Biochemist: What is the target, and where is its site?

Structural biologist: It is a DUF2383 domain-containing protein from Desulfobacter, possibly just one domain of it. The site is a helical surface mixing charged, polar and hydrophobic side chains. Every structure here is a computer model, and every outcome is a prediction drawn from those models.

Biochemist: The target sequence is: MDKKRTLKTLDQLIQLETKAVRTYDQALETVTDSVIRAQLEDLKARHADHAEQLSSEVLKMANEMIAKHWDAITSAALREPLPDCGPKIRIVANG

The starting antibody Fv is: VH: QVQLQESGPGLVAPSQSLSITCTVSGFDDDDDNENWVRQPPGKGLEWLGMIFDDGDTSYNSALKSRLSISKDNSKSQVFLKMNSLHTDDTARYYCARNYFKSLGYWGQGTTLTVSS VL: DIVLTQSPASLSASVGETVTITCRASGNILIFLAWYQQKQGKSPQLLVYYAKILYDGVPSRFSGSGSGTQYSLKINSLQPEDFGSYYCQHELFSIVTFGGGTKLEIK

Here is the predicted structure of the unmutated complex.
């Protein structure tokens, strides 16, 4: 699987979650009913949590991309085949 | 690859409106956001706003009351409109396209001078 | 809104030296920081995104680091083409912020 395409997909999902947070903030500017406001704050918080979880996955993938670049440079300098690709990146299907 | 080209009026009087067009050409694998950024002479970069593929927008809060960003996907064009111009709005105006929460593609920019 | 504070505002260095530019965020920006180079009279060019990933075609003498609120751009073995202005940038919740810039000049 192309890691850059996976990063793009994660980035797009983060964009959707952060846009949702912004939409709830906009709604909270006009809604005055305390029960409805509490529900909107809860929904906003859940989307913010999803964005943080997805960002952690992006960070894991970014760090692995840097490590593989270093390993490739080191292996080319030694003129040997690359070792095992290192830990697989796990994509979490649910949050 | 992706190319962006800004075009605008060059010189405008104070209190009038600015209208700048960004024409996007070339191939891009993704529907990403376009941004407007300006740079006054000798100063730093200031983000103005962005427009999403669905036409939704986000603006710099300090300038929001004067800004409008729109797009025409059939012409691959993005528009910046700014009302009530001041001499402080003198700057080079760039359009730029997102790349992983950064701005990976920039036009060459177009200069706006606000002077009486 | 998040404020990015770059330091130093200006820096003089010689070809072959190593320099570090810093960017401090007023709050946690979750590694969503980019670095740009701008040469006199030219558009900004992306160097680093996600704090540490080099943009395509950027020489390996550039490296980004940091997390949370503290970020750095390091330039090893400065070349004549590296002199210019450098900006950090952050995006969160569809709001973009730039640092104030760092001017890197030849000594």
């Amino acid at each position: 699987m192309d890691k850059k395409r996976t990063l793009k997909t994660l980035d797009q999902l983060i964009q959707l979650e952060t846009k949702a947070v912004r939409t709830y903030d906009q709604a909270l500017e006009t809604v005055t009913d305390s029960v409805i406001r509490a529900q909107l704050e809860d929904l906003k918080a859940r989307h913010a949590d999803h964005a943080e979880q997805l960002s952690s996955e992006v960070l894991k993938m970014a760090n692995e991309m840097i490590a593989k670049h270093w390993d490739a440079i080191t292996s080319a300098a030694l003129r040997e085949p690359l070792p095992d690709c290192g830990p697989k990146i796990r994509i979490v299907a649910n949050g | 690859q992706v190319q962006l080209q800004e075009s605008g009026p060059g010189l405008v009087a104070p209190s009038q409106s600015l209208s700048i067009t960004c024409t996007v050409s070339g191939f891009d694998d993704d529907d990403d956001n376009e941004n407007w950024v300006r740079q006054p002479p000798g100063k730093g970069l200031e983000w103005l706003g962005m427009i999403f593929d669905d036409g939704d927008t986000s603006y710099n809060s300090a300038l929001k009351s004067r800004l409008s960003i729109s797009k025409d996907n059939s012409k691959s064009q993005v528009f910046l409109k700014m009302n009530s111009l001041h001499t402080d709005d003198t700057a080079r105006y760039y359009c730029a396209r997102n790349y992983f929460k950064s701005l990976g593609y920039w036009g060459q920019g177009t200069t706006l001078t606000v002077s009486s | 809104d998040i404020v990015l504070t770059q330091s130093p505002a200006s820096l003089s260095a010689s070809v072959g030296e190593t320099v570090t530019i810093t960017c401090r965020a007023s709050g946690n920006i979750l590694i969503f920081l980019a670095w740009y180079q701008q040469k006199q009279g030219k558009s900004p060019q992306l160097l680093v995104y996600y704090a540490k990933i080099l943009y395509d075609g950027v020489p390996s003498r550039f490296s980004g680091s940091g997390s949370g609120t503290q970020y750095s751009l390091k330039i090893n073995s400065l070349q004549p083409e590296d002199f210019g202005s450098y900006y950090c940038q952050h995006e969160l919740f569809s709001i973009v912020t730039f640092g104030g810039g760092t001017k890197l000049e030849i000594k």

Numbering runs sequentially along each chain. HC and LC mark the antibody's heavy and light chains, and unmarked residues belong to the target. What does HC Phe100Gln, in CDR-H3, do?

Structural biologist: This mutant scores below the starting design, which remains the baseline, our best so far. Neither docks convincingly, so contacts cannot explain the difference.

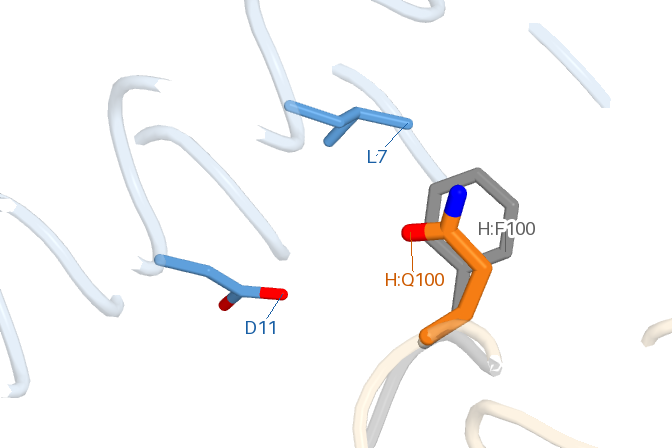
HC Phe100Gln near target Leu7 and Asp11, with the old binder laid onto the new pose, the old side chain gray, the new one orange and target residues blue. Dashes in these pictures mark polar contacts in a single prediction; only those that persist from model to model count as bonds in the text.

Biochemist: And LC Phe93Tyr, in CDR-L3?

Structural biologist: The modelled interface improves, and this becomes the baseline. A credible pose emerges, with the tyrosine against Thr18 and Val21. Its added hydroxyl may suit a partly polar surface, though no hydrogen bond appears to confirm that.

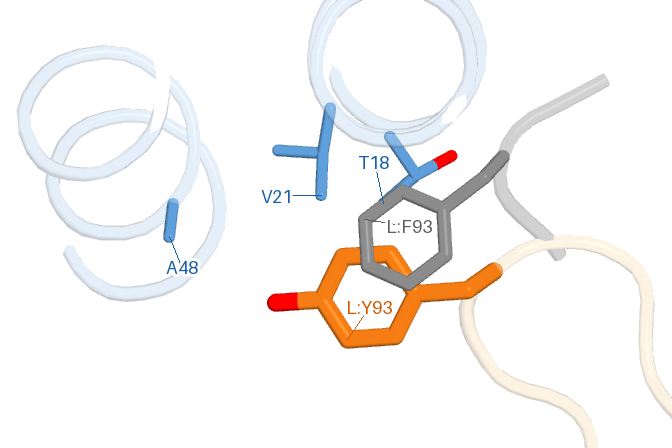
LC Phe93Tyr with target Thr18, Val21 and Ala48.

Biochemist: What about LC Ile53Ser, in CDR-L2?

Structural biologist: It comes out far behind in the prediction. The isoleucine rests on Ala62, whereas with serine the pose becomes uncertain. A small polar side chain probably cannot replace that hydrophobic contact.

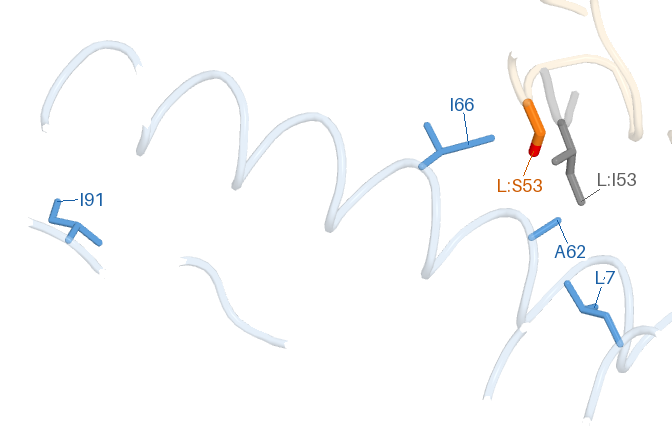
LC Ile53Ser with target Leu7, Ala62 and Ile66.

Biochemist: How does HC Tyr99Lys fare in CDR-H3?

Structural biologist: It scores about level, so the baseline stands. The tyrosine touches and hydrogen-bonds to Lys4, while the lysine finds no lasting partner. The antibody shifts, losing the salt bridges from HC Asp32 to Lys8 and HC Lys101 to Asp11. In apparent compensation, HC Asp30 pairs with Lys8 and LC Tyr49 meets Leu7.

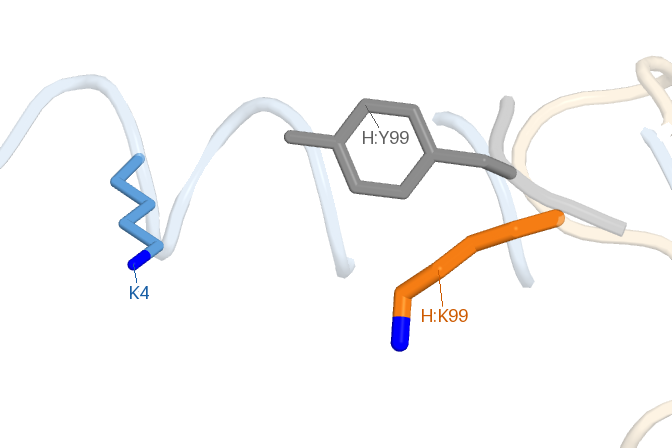
HC Tyr99Lys with target Lys4.

Biochemist: In CDR-H2, what comes of HC Ser58Arg?

Structural biologist: It is predicted to weaken binding sharply. The serine only grazes Arg22, and the mutant has no dependable pose. Placing one positive charge beside another is a plausible cause.

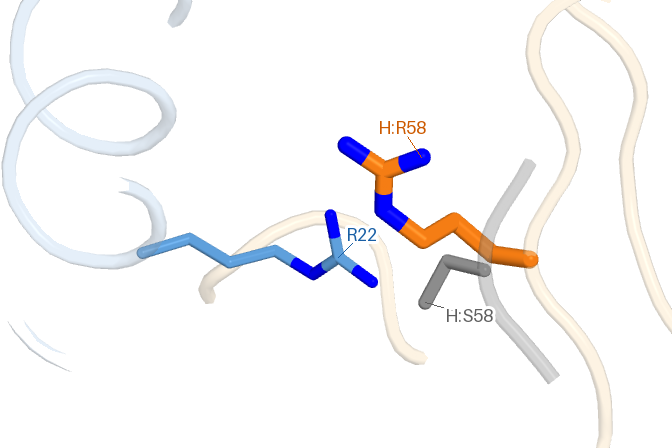
HC Ser58Arg with target Arg22.

Biochemist: And arginine in CDR-L3, with LC Tyr93Arg?

Structural biologist: That is inferior by the score. The ring's contacts with Thr18 and Val21 give way to uncertain docking. A flexible, charged chain seems a poor substitute on these uncharged residues.

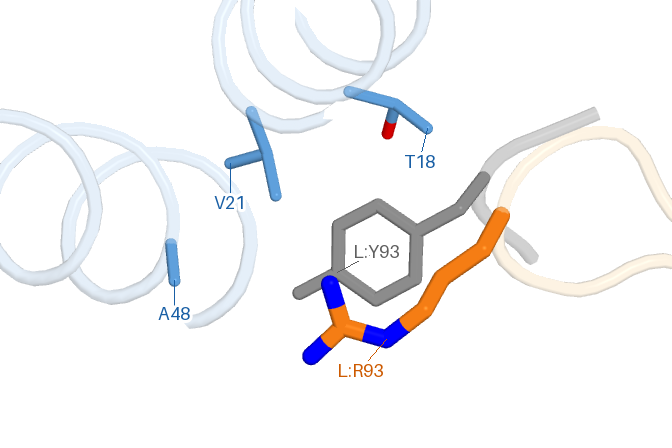
LC Tyr93Arg with target Thr18, Val21 and Ala48.

Biochemist: What happens with HC Lys101Tyr, in CDR-H3?

Structural biologist: The modelled interface deteriorates badly. The lysine lies along Asp11 and Ile14 and forms a salt bridge with Asp11. Tyrosine cannot supply that charge, which may be why the mutant finds no reliable pose.

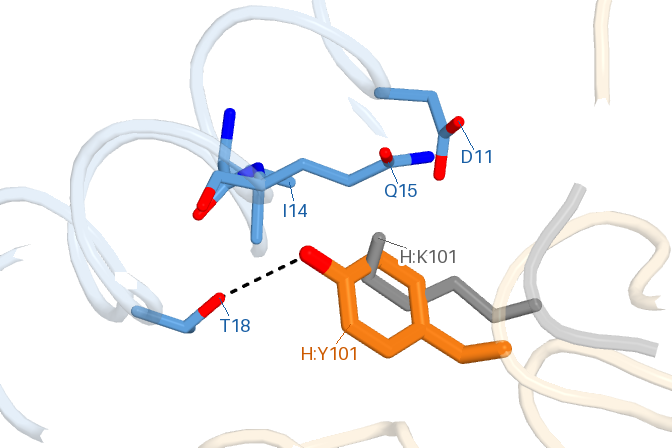
HC Lys101Tyr with target Asp11, Ile14, Gln15 and Thr18.

Biochemist: How about LC Tyr93Ile?

Structural biologist: It scores below the baseline. The tyrosine's placement on Thr18 and Val21 has no clear counterpart, as the docking is unresolved. Hydrophobicity alone appears insufficient here.

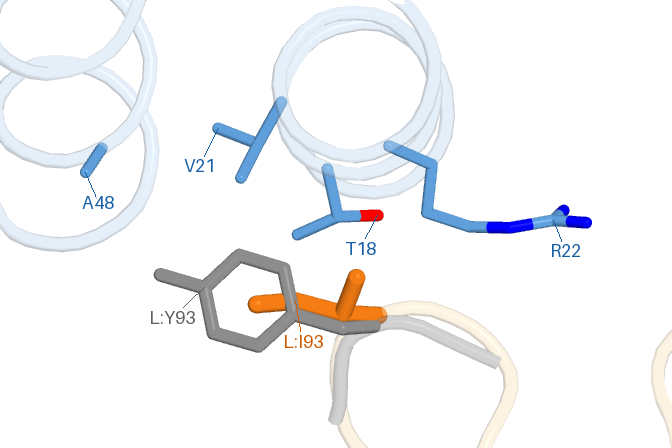
LC Tyr93Ile near target Thr18, Val21 and Arg22, with the mutant laid onto the earlier design's pose.

Biochemist: What does HC Phe100Leu do?

Structural biologist: It comes out far ahead in the prediction and becomes the baseline. The phenylalanine contacts Lys4, Leu7, Lys8 and Asp11, and the leucine only Lys4, but the antibody repositions. HC Asp56 reaches Lys19, LC Phe32 meets Val58, and LC Leu30 moves from Glu52 to Leu59. Meanwhile HC Lys101 leaves Ile14, and the HC Thr57 backbone loses its hydrogen bond to Arg22. I infer that a smaller hydrophobic side chain lets the other loops seat better.

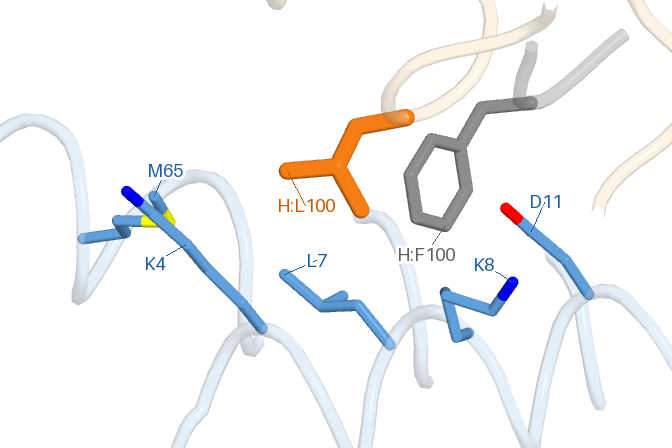
HC Phe100Leu with target Lys4, Leu7, Lys8 and Asp11.

Biochemist: And HC Ser58Trp?

Structural biologist: It is predicted to strengthen binding, and joins LC Tyr93 and HC Leu100 in the baseline. Where serine hardly reaches Arg22, the indole spreads over Thr18, Lys19 and Arg22. A broad, uncharged ring can cover the hydrocarbon stems of basic residues without repelling their tips. The HC Thr57 backbone regains Arg22, and HC Asp56 gains a hydrogen bond to Gln15 while losing a salt bridge to Lys19.

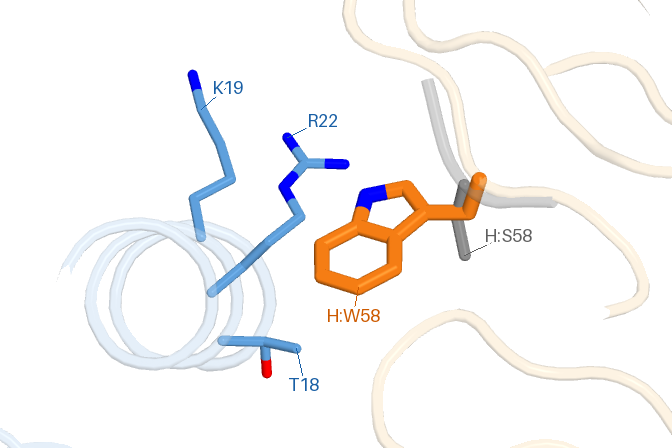
HC Ser58Trp with target Thr18, Lys19 and Arg22.

Biochemist: How does LC Tyr93Arg behave on this baseline?

Structural biologist: It scores far below it. The tyrosine now sits on Ile14 and Ala51, whereas arginine just brushes Thr18. The pose moves, bringing LC Phe32 to Ser55 but separating HC Asp32 from Lys8, HC Asp56 from Gln15 and HC Tyr99 from Lys4. The ring may help hold both chains in register.

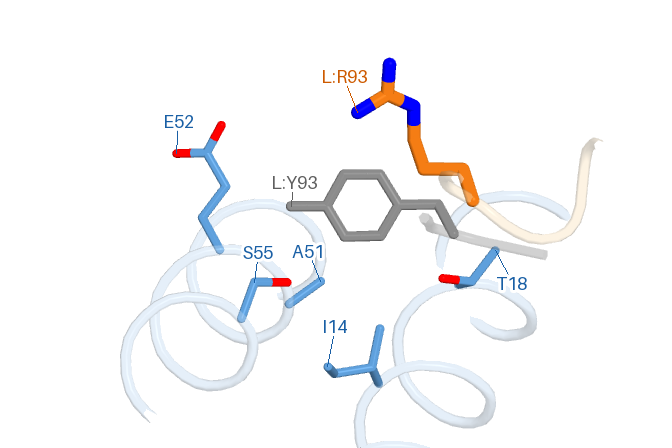
LC Tyr93Arg with target Ile14, Thr18 and Ala51.

Biochemist: What about the framework mutation LC Tyr49Phe?

Structural biologist: The prediction is essentially unchanged, and tyrosine stays. It skims Lys4 and Met65, while phenylalanine settles against Met65 and HC Tyr99 loses its hydrogen bond to Lys4. The hydroxyl seems dispensable.

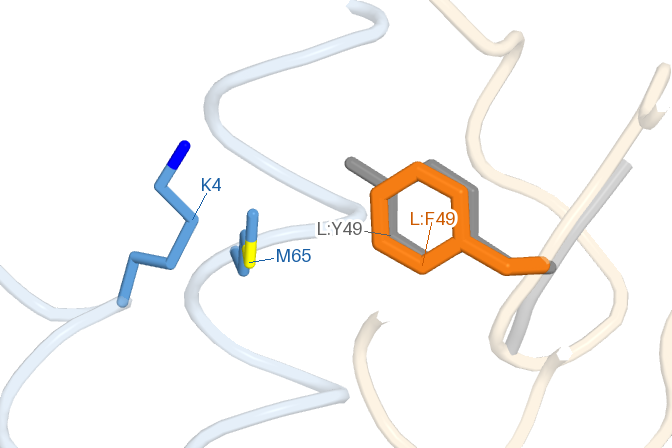
LC Tyr49Phe with target Lys4 and Met65.

Biochemist: And HC Asp56Thr, in CDR-H2?

Structural biologist: It ties roughly with the baseline and is not kept. The aspartate hydrogen-bonds to Gln15, touches Lys19 and forms a salt bridge with Arg22. Threonine keeps the Lys19 contact and adds a hydrogen bond there, so a neutral polar group apparently serves too.

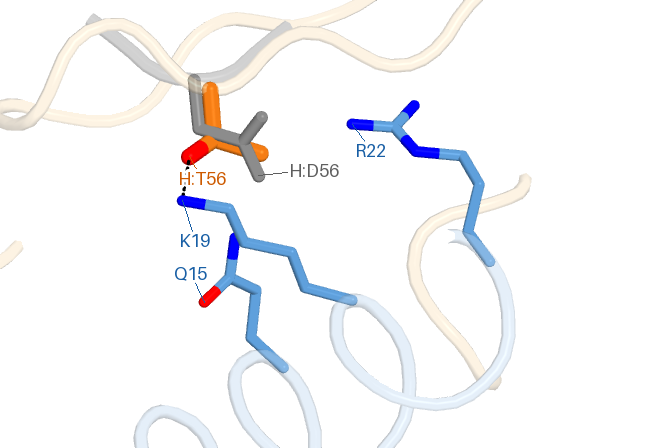
HC Asp56Thr with target Gln15, Lys19 and Arg22.

Biochemist: Where does LC Tyr93Met land?

Structural biologist: Far behind in the prediction. Methionine lies on Thr18 and Val21 instead of Ile14 and Ala51, and the antibody shifts. HC Asp56 loses Gln15 and Lys19, and LC Phe32 trades Leu59 for Ser55. New contacts from HC Leu100 to Lys8 and HC Lys101 to Ile14 do not make up for it. Since phenylalanine also trails tyrosine here, ring and hydroxyl may both matter.

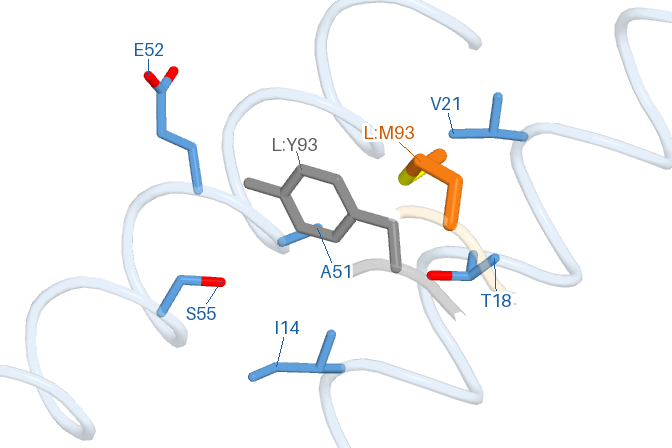
LC Tyr93Met with target Ile14, Thr18, Val21 and Ala51.

Biochemist: In CDR-H1, what does HC Asp31Gln do?

Structural biologist: The score hardly moves, so aspartate remains. Its contact and hydrogen bond with Gln12 disappear, and glutamine only approaches Lys8. A new hydrogen bond between the HC Asp30 backbone and Lys8 may offset the loss.

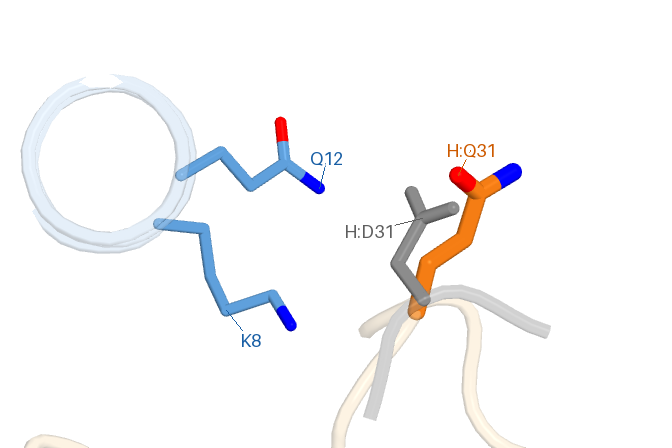
HC Asp31Gln with target Lys8 and Gln12.

Biochemist: And LC Ile53His?

Structural biologist: The modelled interface deteriorates markedly. Isoleucine now nestles among Met65, Ile66 and His69. Histidine keeps Met65 and moves to Ala62, hydrogen-bonding to its backbone. HC Leu100 gains Lys8 and LC Phe32 swaps Leu59 for Ser55, while hydrogen bonds from the LC Lys52 backbone to Trp70 and from HC Asp56 to Gln15 break. As with serine, polarity seems ill suited to this largely hydrophobic patch.

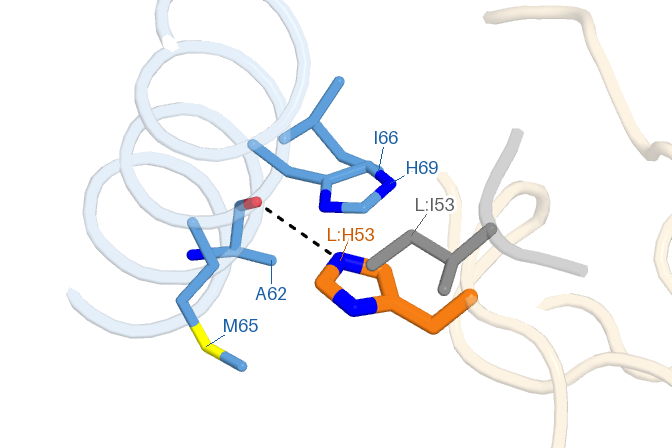
LC Ile53His with target Ala62, Met65, Ile66 and His69.

Biochemist: How about LC Tyr50Asn, also in CDR-L2?

Structural biologist: It is greatly inferior by the score. The tyrosine spans Leu7, Val58 and Ala62, and with asparagine no trustworthy pose remains. A short amide probably cannot cover that nonpolar surface.

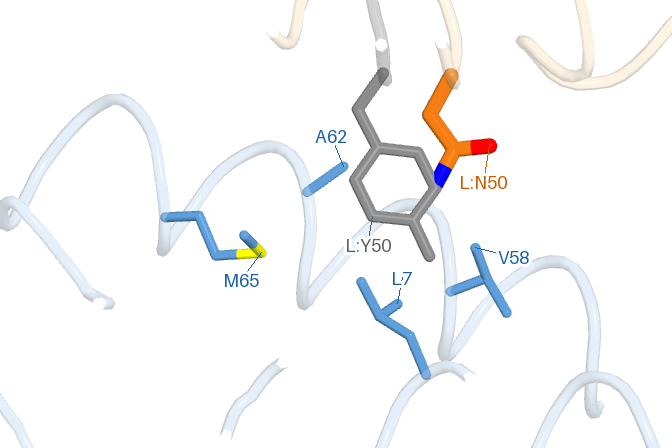
LC Tyr50Asn with target Leu7, Val58 and Ala62.

Biochemist: And HC Tyr99Phe?

Structural biologist: It scores on a par with the baseline, which stays. Without the hydroxyl, the hydrogen bond to Lys4 becomes a faint touch, and HC Asp56 also lets go of Gln15. Neither bond appears essential.

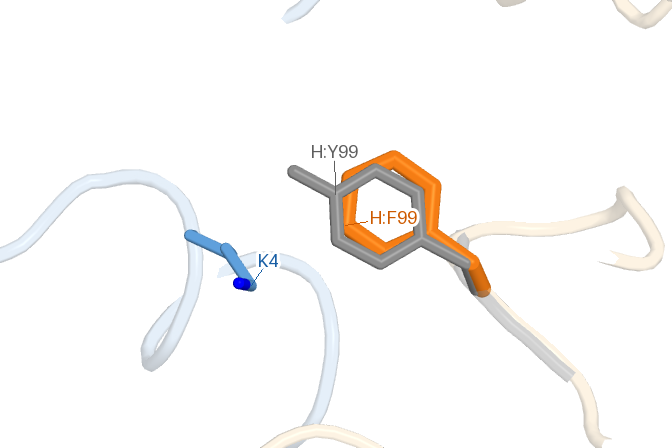
HC Tyr99Phe near target Lys4, with the old binder laid onto the new pose.

Biochemist: Which design is best overall?

Structural biologist: The one carrying LC Phe93Tyr, HC Phe100Leu and HC Ser58Trp. It scores far above the start and has a confidently modelled interface.

Its sequence is: VH: QVQLQESGPGLVAPSQSLSITCTVSGFDDDDDNENWVRQPPGKGLEWLGMIFDDGDTWYNSALKSRLSISKDNSKSQVFLKMNSLHTDDTARYYCARNYLKSLGYWGQGTTLTVSS VL: DIVLTQSPASLSASVGETVTITCRASGNILIFLAWYQQKQGKSPQLLVYYAKILYDGVPSRFSGSGSGTQYSLKINSLQPEDFGSYYCQHELYSIVTFGGGTKLEIK

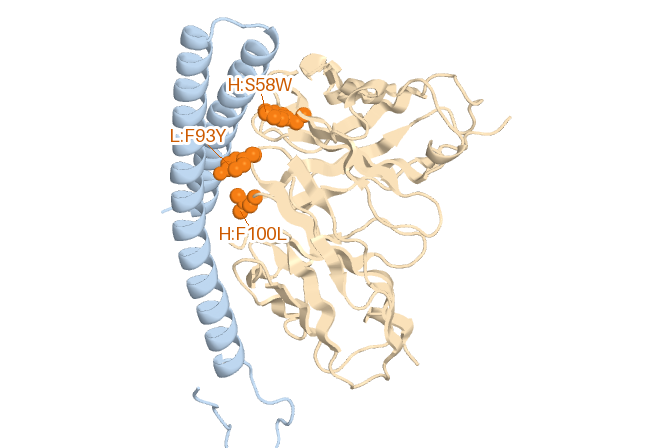
The whole final complex, with the target pale blue, the binder pale orange and side chains that differ from the start as orange spheres.

Biochemist: So what does this target want from a binder?

Structural biologist: The predictions favor hydrophobic and aromatic coverage from the light chain: LC Tyr50 across Leu7, Val58 and Ala62, LC Ile53 among Met65, Ile66 and His69, and LC Tyr93 on Ile14 and Ala51. From the heavy chain they favor compact HC Leu100, beside Leu7 in the final model, broad HC Trp58 over Thr18, Lys19 and Arg22, and positive HC Lys101 against Asp11. Aspartates pair with Lys8, Lys19 and Arg22, although HC Asp56 can give up its charge. HC Asp31, HC Tyr99 and LC Tyr49 also tolerate the substitutions tried.

The predictions argue against small or polar replacements for LC Tyr50 and LC Ile53, glutamine in place of the hydrophobic residue at HC position 100, arginine facing Arg22, and giving up HC Lys101 or LC Tyr93. They favor a good fit of the whole antibody over extra contacts at any one position.